Scientist: The target is an Mnd1 HTH domain-containing protein from Opisthokonta.

Target sequence: MSKSKKGLSHDEKRKRLLEYFHETGDFFQLKELEKIGPKKGVVAQSVKEVIQSLVDDGLVTTDKIGTSNYYWSFPSNTANTKRIKFEELQNQVQSKRDKKEELQKAIEEARHGRESSVKKKNKKSAK

Starting minibinder: PSPEERARREAEAQEQIMLVWREIEARHEARWEAKGGPPTEEEERELVEELRRAFYADREAAQ

The two are predicted to dock like this:
């Protein structure tokens, strides 16, 4: 009895299916992918798991179109692409934090300016 | 352009296509809800065809 009747590794299955998305430039239902998978050495039973893994990593995008889920991948759908987008969002958050600090500093300066404004108003009165 | 710069441009293009697809999907879903039932196979095909046209137009624009 052999538990080691190995098919492709999970990573190889992912690579082959992802390549198919990029080669065709199209999107597919799961059951279409299950027909394609065996042609790429990915048993139909494994296709859902592999596709979900790609979706989880952001390499494949899925949406429910009508009553069915469809899957597609742009070449830019790599994990690197999602990381770049995530970093961009983090930069926006940092930018908003910097803006918040700037506004807080301006509020402090306005408070200090109100104190100086009392002094400055006395100066202006002499004018 | 660098591989990172190309990836960024493609990510922006994908974000734009997802926005367009959401609008297309919403229009079709509104039509289906107005008729009071789930879409027929033909209605689903119409949605998918419109999504495909937007998908390919985006890819052509990105080249």
């Amino acid at each position: 009895m052999s538990k080691s009747k190995k098919g492709l590794s999970h990573d190889e299955k992912r690579k082959r299916l992802l390549e198919y998305f990029h080669e065709t430039g199209d999107f597919f239902q799961l059951k279409e992918l299950e027909k394609i998978g065996p042609k790429k050495g990915v048993v139909a039973q494994s296709v859902k798991e592999v596709i979900q893994s790609l979706v989880d990593d952001g390499l494949v995008t899925t949406d429910k179109i009508g009553t069915s889920n469809y899957y597609w991948s742009f070449p830019s759908n790599t994990a690197n692409t999602k990381r770049i987008k995530f970093e961009e969002l983090q930069n926006q958050v940092q930018s908003k934090r910097d803006k918040k600090e700037e506004l807080q500093k301006a509020i402090e300066e306005a408070r200090h300016g109100r104190e100086s404004s009392v002094k400055k108003k006395n100066k202006k009165s002499a004018k | 352009p660098s591989p990172e710069e190309r990836a960024r441009r493609e990510a922006e293009a994908q974000e734009q296509i997802m926005l367009v697809w959401r609008e297309i999907e919403a229009r079709h879903e509104a039509r289906w809800e107005a008729k009071g039932g789930p879409p027929t196979e033909e209605e689903e095909r119409e949605l998918v065809e419109e999504l495909r046209r937007a998908f390919y137009a985006d890819r052509e624009a990105a080249q």

All structures and binding changes here are computed, not measured, with outcomes reflecting how a structure prediction model scores each variant's interface.

What does L47M+R52S do in the binder's second helix?

Colleague: The starting design has no reliable placement on the target, so neither old residue has known contacts. The pair is inferior by the score. Its placement is also uncertain, leaving no contacts to explain why.

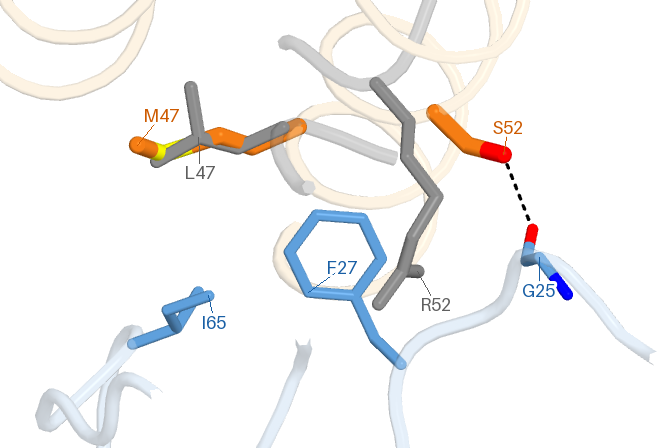
L47M+R52S near target G25, F27 and I65, with the old binder laid onto the new pose; old side chains are gray, new ones orange and target residues blue. Only one of the repeated predictions is pictured each time, with dashes for its possible hydrogen bonds; the text counts only contacts that most of the models share.

Scientist: And V48K, in the same helix of the starting design?

Colleague: The valine likewise has no assignable partners. Predicted binding is improved, making this the current lead. K48 lies against target F27 and Y70, hydrogen-bonds to Q29 and forms a salt bridge with E32. Its long, positive side chain probably anchors the helix where valine cannot.

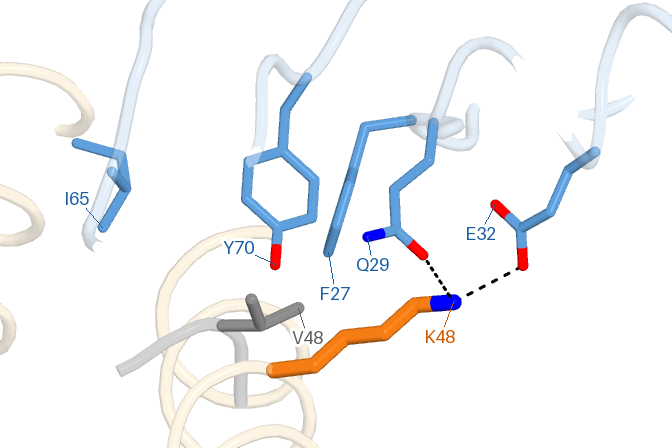
V48K with target F27, Q29, E32 and Y70.

Scientist: What about adding Q14S+L47H?

Colleague: Q14, in the first helix, rests on target F74, and L47 on target I65. Together the mutations are expected to help, and both carry forward. S14 touches and hydrogen-bonds to target W72, while H47 only grazes I65. Binder I17, W21 and Y56 gain contacts, as W32, E44 and K48 lose some. Serine may let the helix sit closer, but this step cannot separate the two mutations.

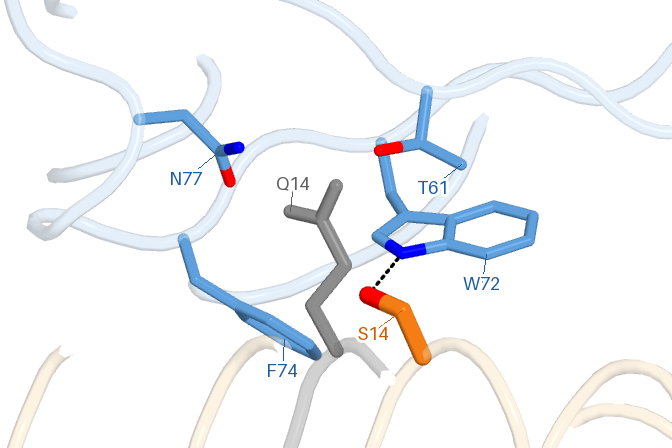
Q14S with target T61, W72 and F74.

Scientist: How does M18V fare?

Colleague: M18, in the first helix, lies against target D63 and W72. Predicted binding is reduced. Valine keeps both partners, but binder W21, E25 and K48 each lose an interaction. The shorter, branched side chain may seat the helix less well.

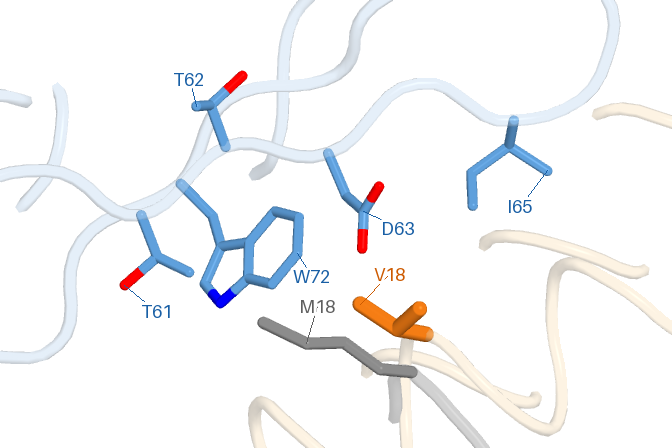
M18V with target D63 and W72.

Scientist: Suppose the current lead takes S14L+R59T?

Colleague: S14 has its hydrogen bond to target W72. R59, in the second helix, touches target G25 and F74 and hydrogen-bonds to the G25 backbone. The pair is far inferior by the score, and the binder can no longer be placed reliably. Losing either hydrogen bond could contribute.

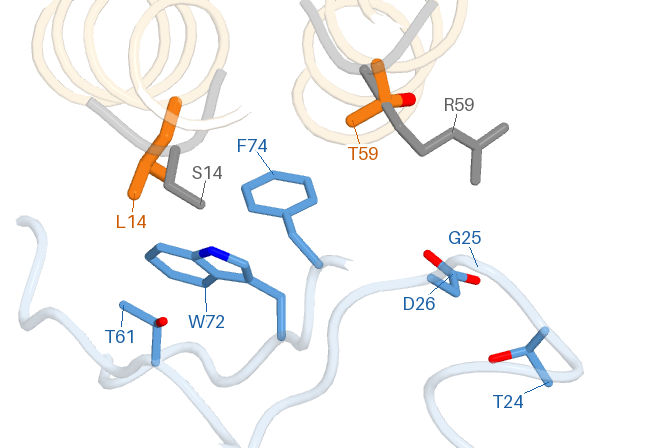
S14L+R59T with target G25, W72 and F74.

Scientist: What happens with R6N, early in the first helix?

Colleague: R6 only brushes target S76. The mutation is predicted to be harmful. Asparagine brushes S76 too, while binder I17 loses target F74 and binder Y56 loses target D26. The local contacts don't explain this.

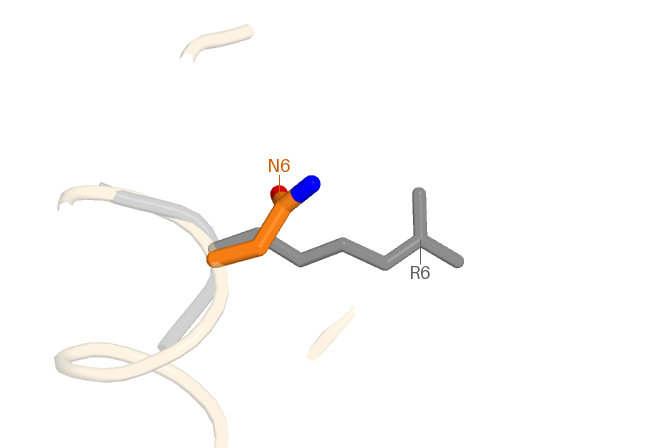
R6N, with no target residue close enough to draw.

Scientist: And E10K+S14T?

Colleague: E10, in the first helix, rests on target F74 and hydrogen-bonds to both the side chain and backbone of S76. S14 meets target W72. Predicted binding is greatly reduced, with no dependable pose. Lysine cannot accept hydrogen bonds as glutamate does, and threonine's extra methyl might crowd W72, so either could be responsible.

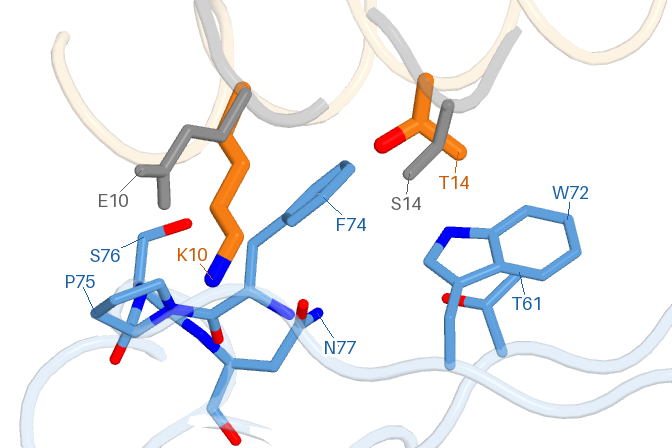
E10K+S14T laid onto the earlier design's pose, with target W72, F74 and S76.

Scientist: What does I17L do?

Colleague: I17 sits in the first helix against target W72 and F74. This is expected to hurt badly, and the placement becomes uncertain. Leucine is just as large and hydrophobic but branches farther out, suggesting that these rings favor a particular shape.

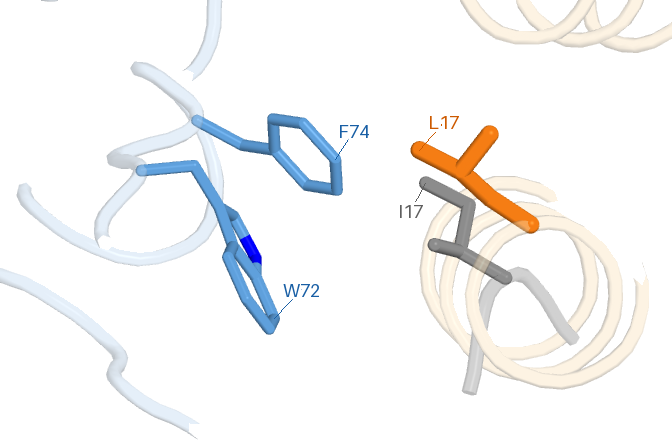
I17L with target W72 and F74.

Scientist: How about K48R?

Colleague: K48 hydrogen-bonds to target Q29 and pairs with E32. Predicted binding is essentially unchanged, so lysine stays. Arginine keeps both interactions and adds contact with target F27 and Y70. A long, positive side chain seems to be what matters.

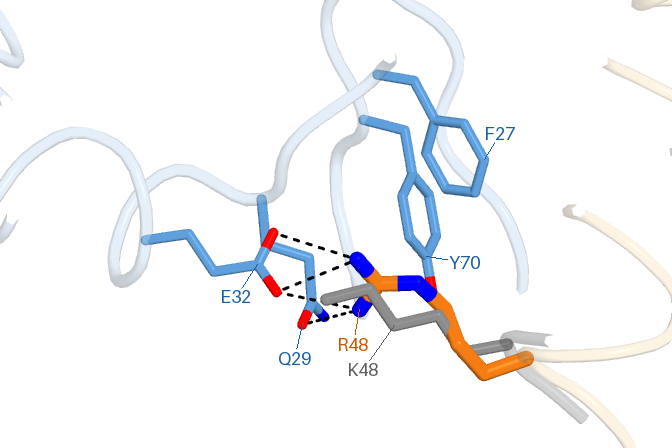
K48R with target F27, Q29, E32 and Y70.

Scientist: And S14M?

Colleague: Serine supplies the hydrogen bond to target W72. Methionine is inferior by the score. It touches target W72 and F74 without that bond, and the binder shifts. Binder E25 and L51 gain contacts, but I17 leaves both rings and E10 loses its bond to the target's S76 backbone. The added bulk probably displaces the helix.

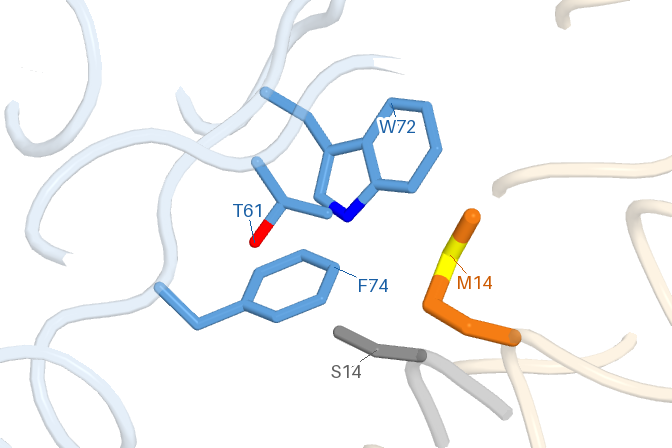
S14M with target W72 and F74.

Scientist: What comes of M18E?

Colleague: The methionine lies across target D63 and W72. Glutamate is predicted to be very harmful, leaving no trustworthy placement. It likely puts a negative charge beside acidic D63 while giving up hydrophobic contact with W72.

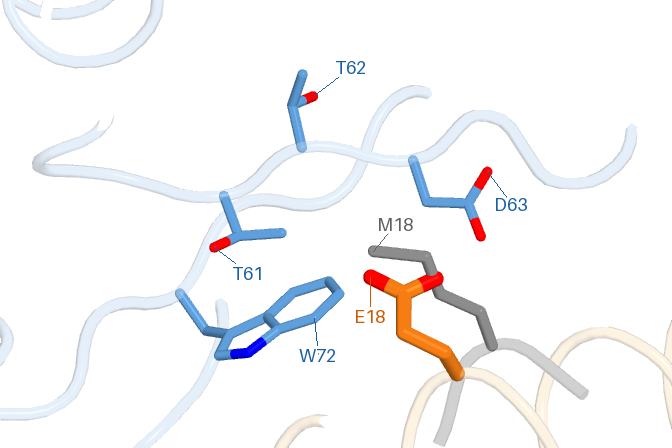
M18E with target D63 and W72.

Scientist: And R59E?

Colleague: R59 reaches target F74 and the G25 backbone. Predicted binding is sharply reduced. Glutamate keeps only F74, and binder K48 loses its bond to target Q29. Glutamate cannot donate a hydrogen bond to a backbone carbonyl, and nearby target D26 may repel it.

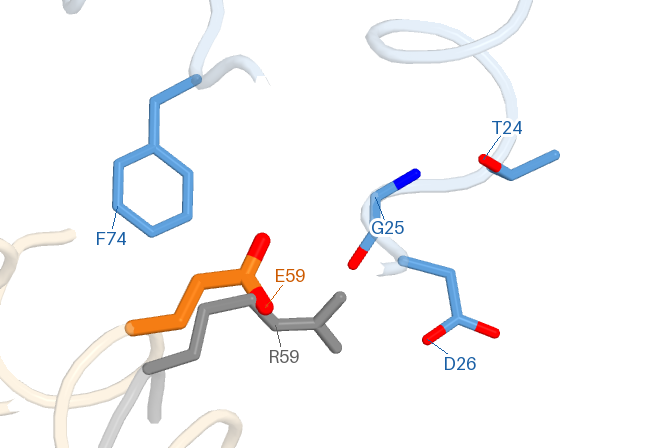
R59E with target G25, D26 and F74.

Scientist: What about A7I, in the first helix?

Colleague: A7 makes only glancing contact with target S76. The mutation is expected to hurt. Isoleucine gains contact with target A79, so the contacts offer no clear reason.

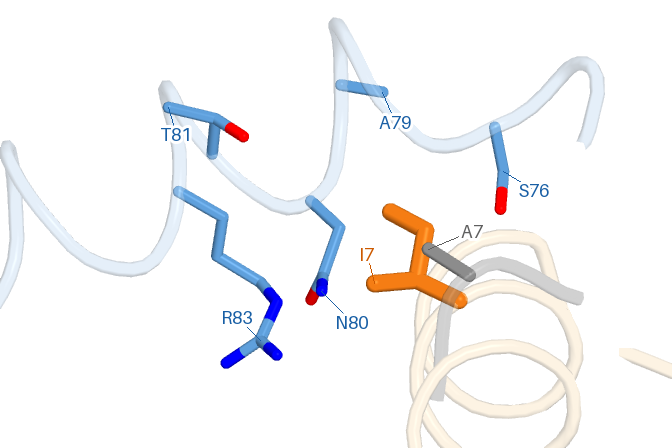
A7I with target S76 and A79.

Scientist: How does F55W turn out?

Colleague: F55, in the second helix, nestles among target D26, F27, W72 and F74. Tryptophan is far inferior by the score. It keeps those partners and hydrogen-bonds to the target's G25 backbone, yet binder W21, E25 and K48 lose interactions. The larger ring may gain locally while unsettling both helices.

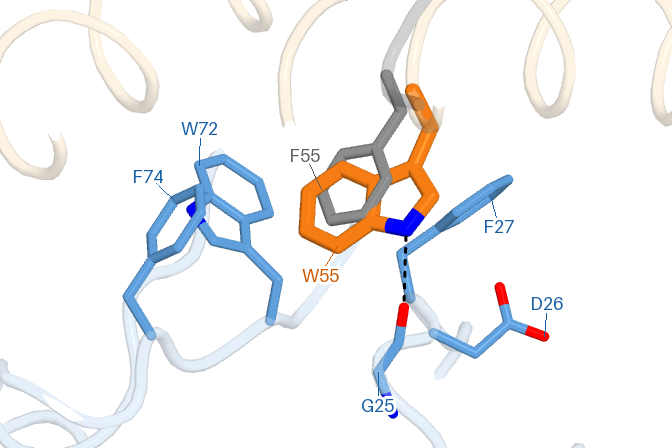
F55W with target G25, D26, F27, W72 and F74.

Scientist: And E25Y?

Colleague: E25, in the first helix, touches target I65 and hydrogen-bonds to the G66 backbone. Predicted binding is greatly improved, and this becomes the current lead. Tyrosine gives up that bond but lies against both residues. Binder R22 gains target I65, while binder W21 loses target D63. A broad ring probably covers this nonpolar patch better than a charged group.

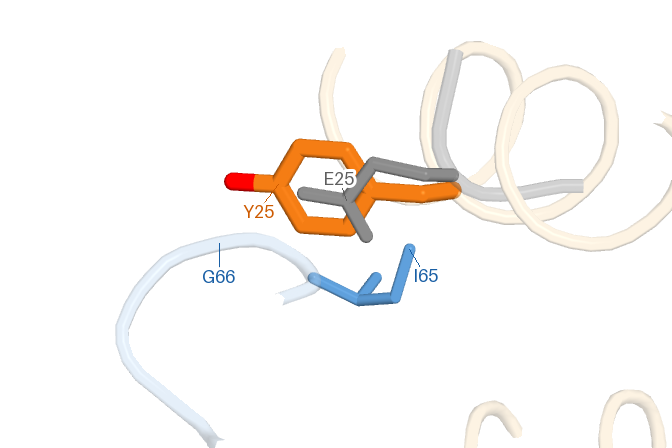
E25Y with target I65 and G66.

Scientist: What does S14P do on that background?

Colleague: S14 still touches and hydrogen-bonds to target W72. Proline is expected to hurt severely, and no reliable pose remains. It lacks serine's hydroxyl and probably distorts the first helix.

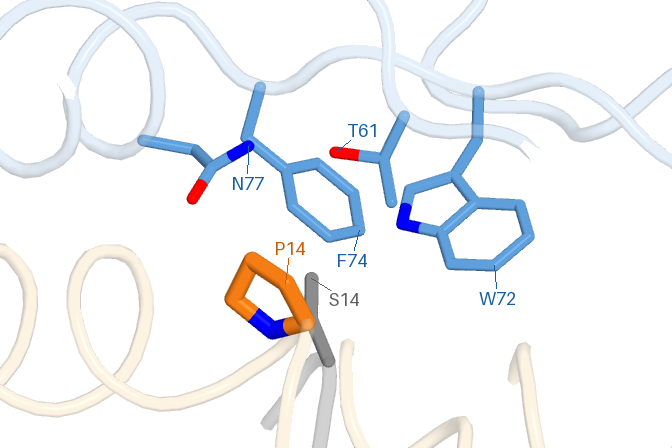
S14P with target W72 and F74.

Scientist: Which design is best overall?

Colleague: The one carrying Q14S+E25Y+L47H+V48K. It is far superior to the start by the score and has a confidently predicted interface, though whether it really binds is unknown.

Its sequence is: PSPEERARREAEASEQIMLVWREIYARHEARWEAKGGPPTEEEEREHKEELRRAFYADREAAQ

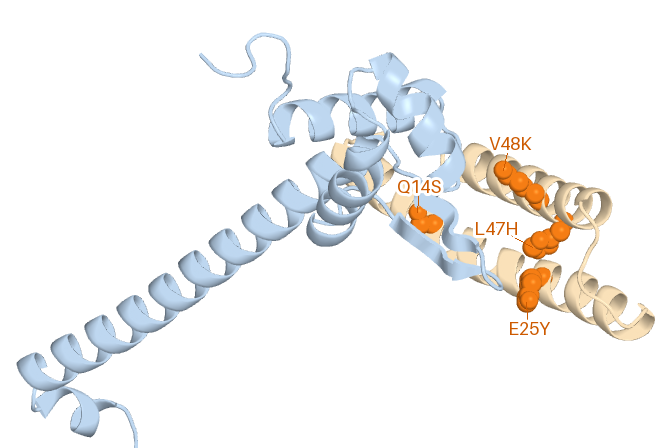
The final complex, with the target pale blue, the binder pale orange and side chains that differ from the start as orange spheres.

Scientist: What does this target want from a binder?

Colleague: The predictions favor a close hydrophobic fit over target F27, Y70, W72 and F74, supplied by binder I17, M18, W21, L51 and F55. They also favor a small hydrogen-bonding serine at binder position 14 and an aromatic ring at 25, covering target I65 and G66.

Polar contacts surround that core. Binder position 48 suits lysine or arginine for target Q29 and E32, and 59 suits arginine for the target's G25 backbone. Binder E10 meets target S76, R22 pairs with target D63, and R52 and Y56 engage target D26, though no step isolates those contributions.

In the binder, the predictions argue against bulk or proline at 14, acidic side chains at 18 or 59, and reshaping the core as in I17L, M18V or F55W. Extra contacts appear useful only when the rest of the interface stays seated.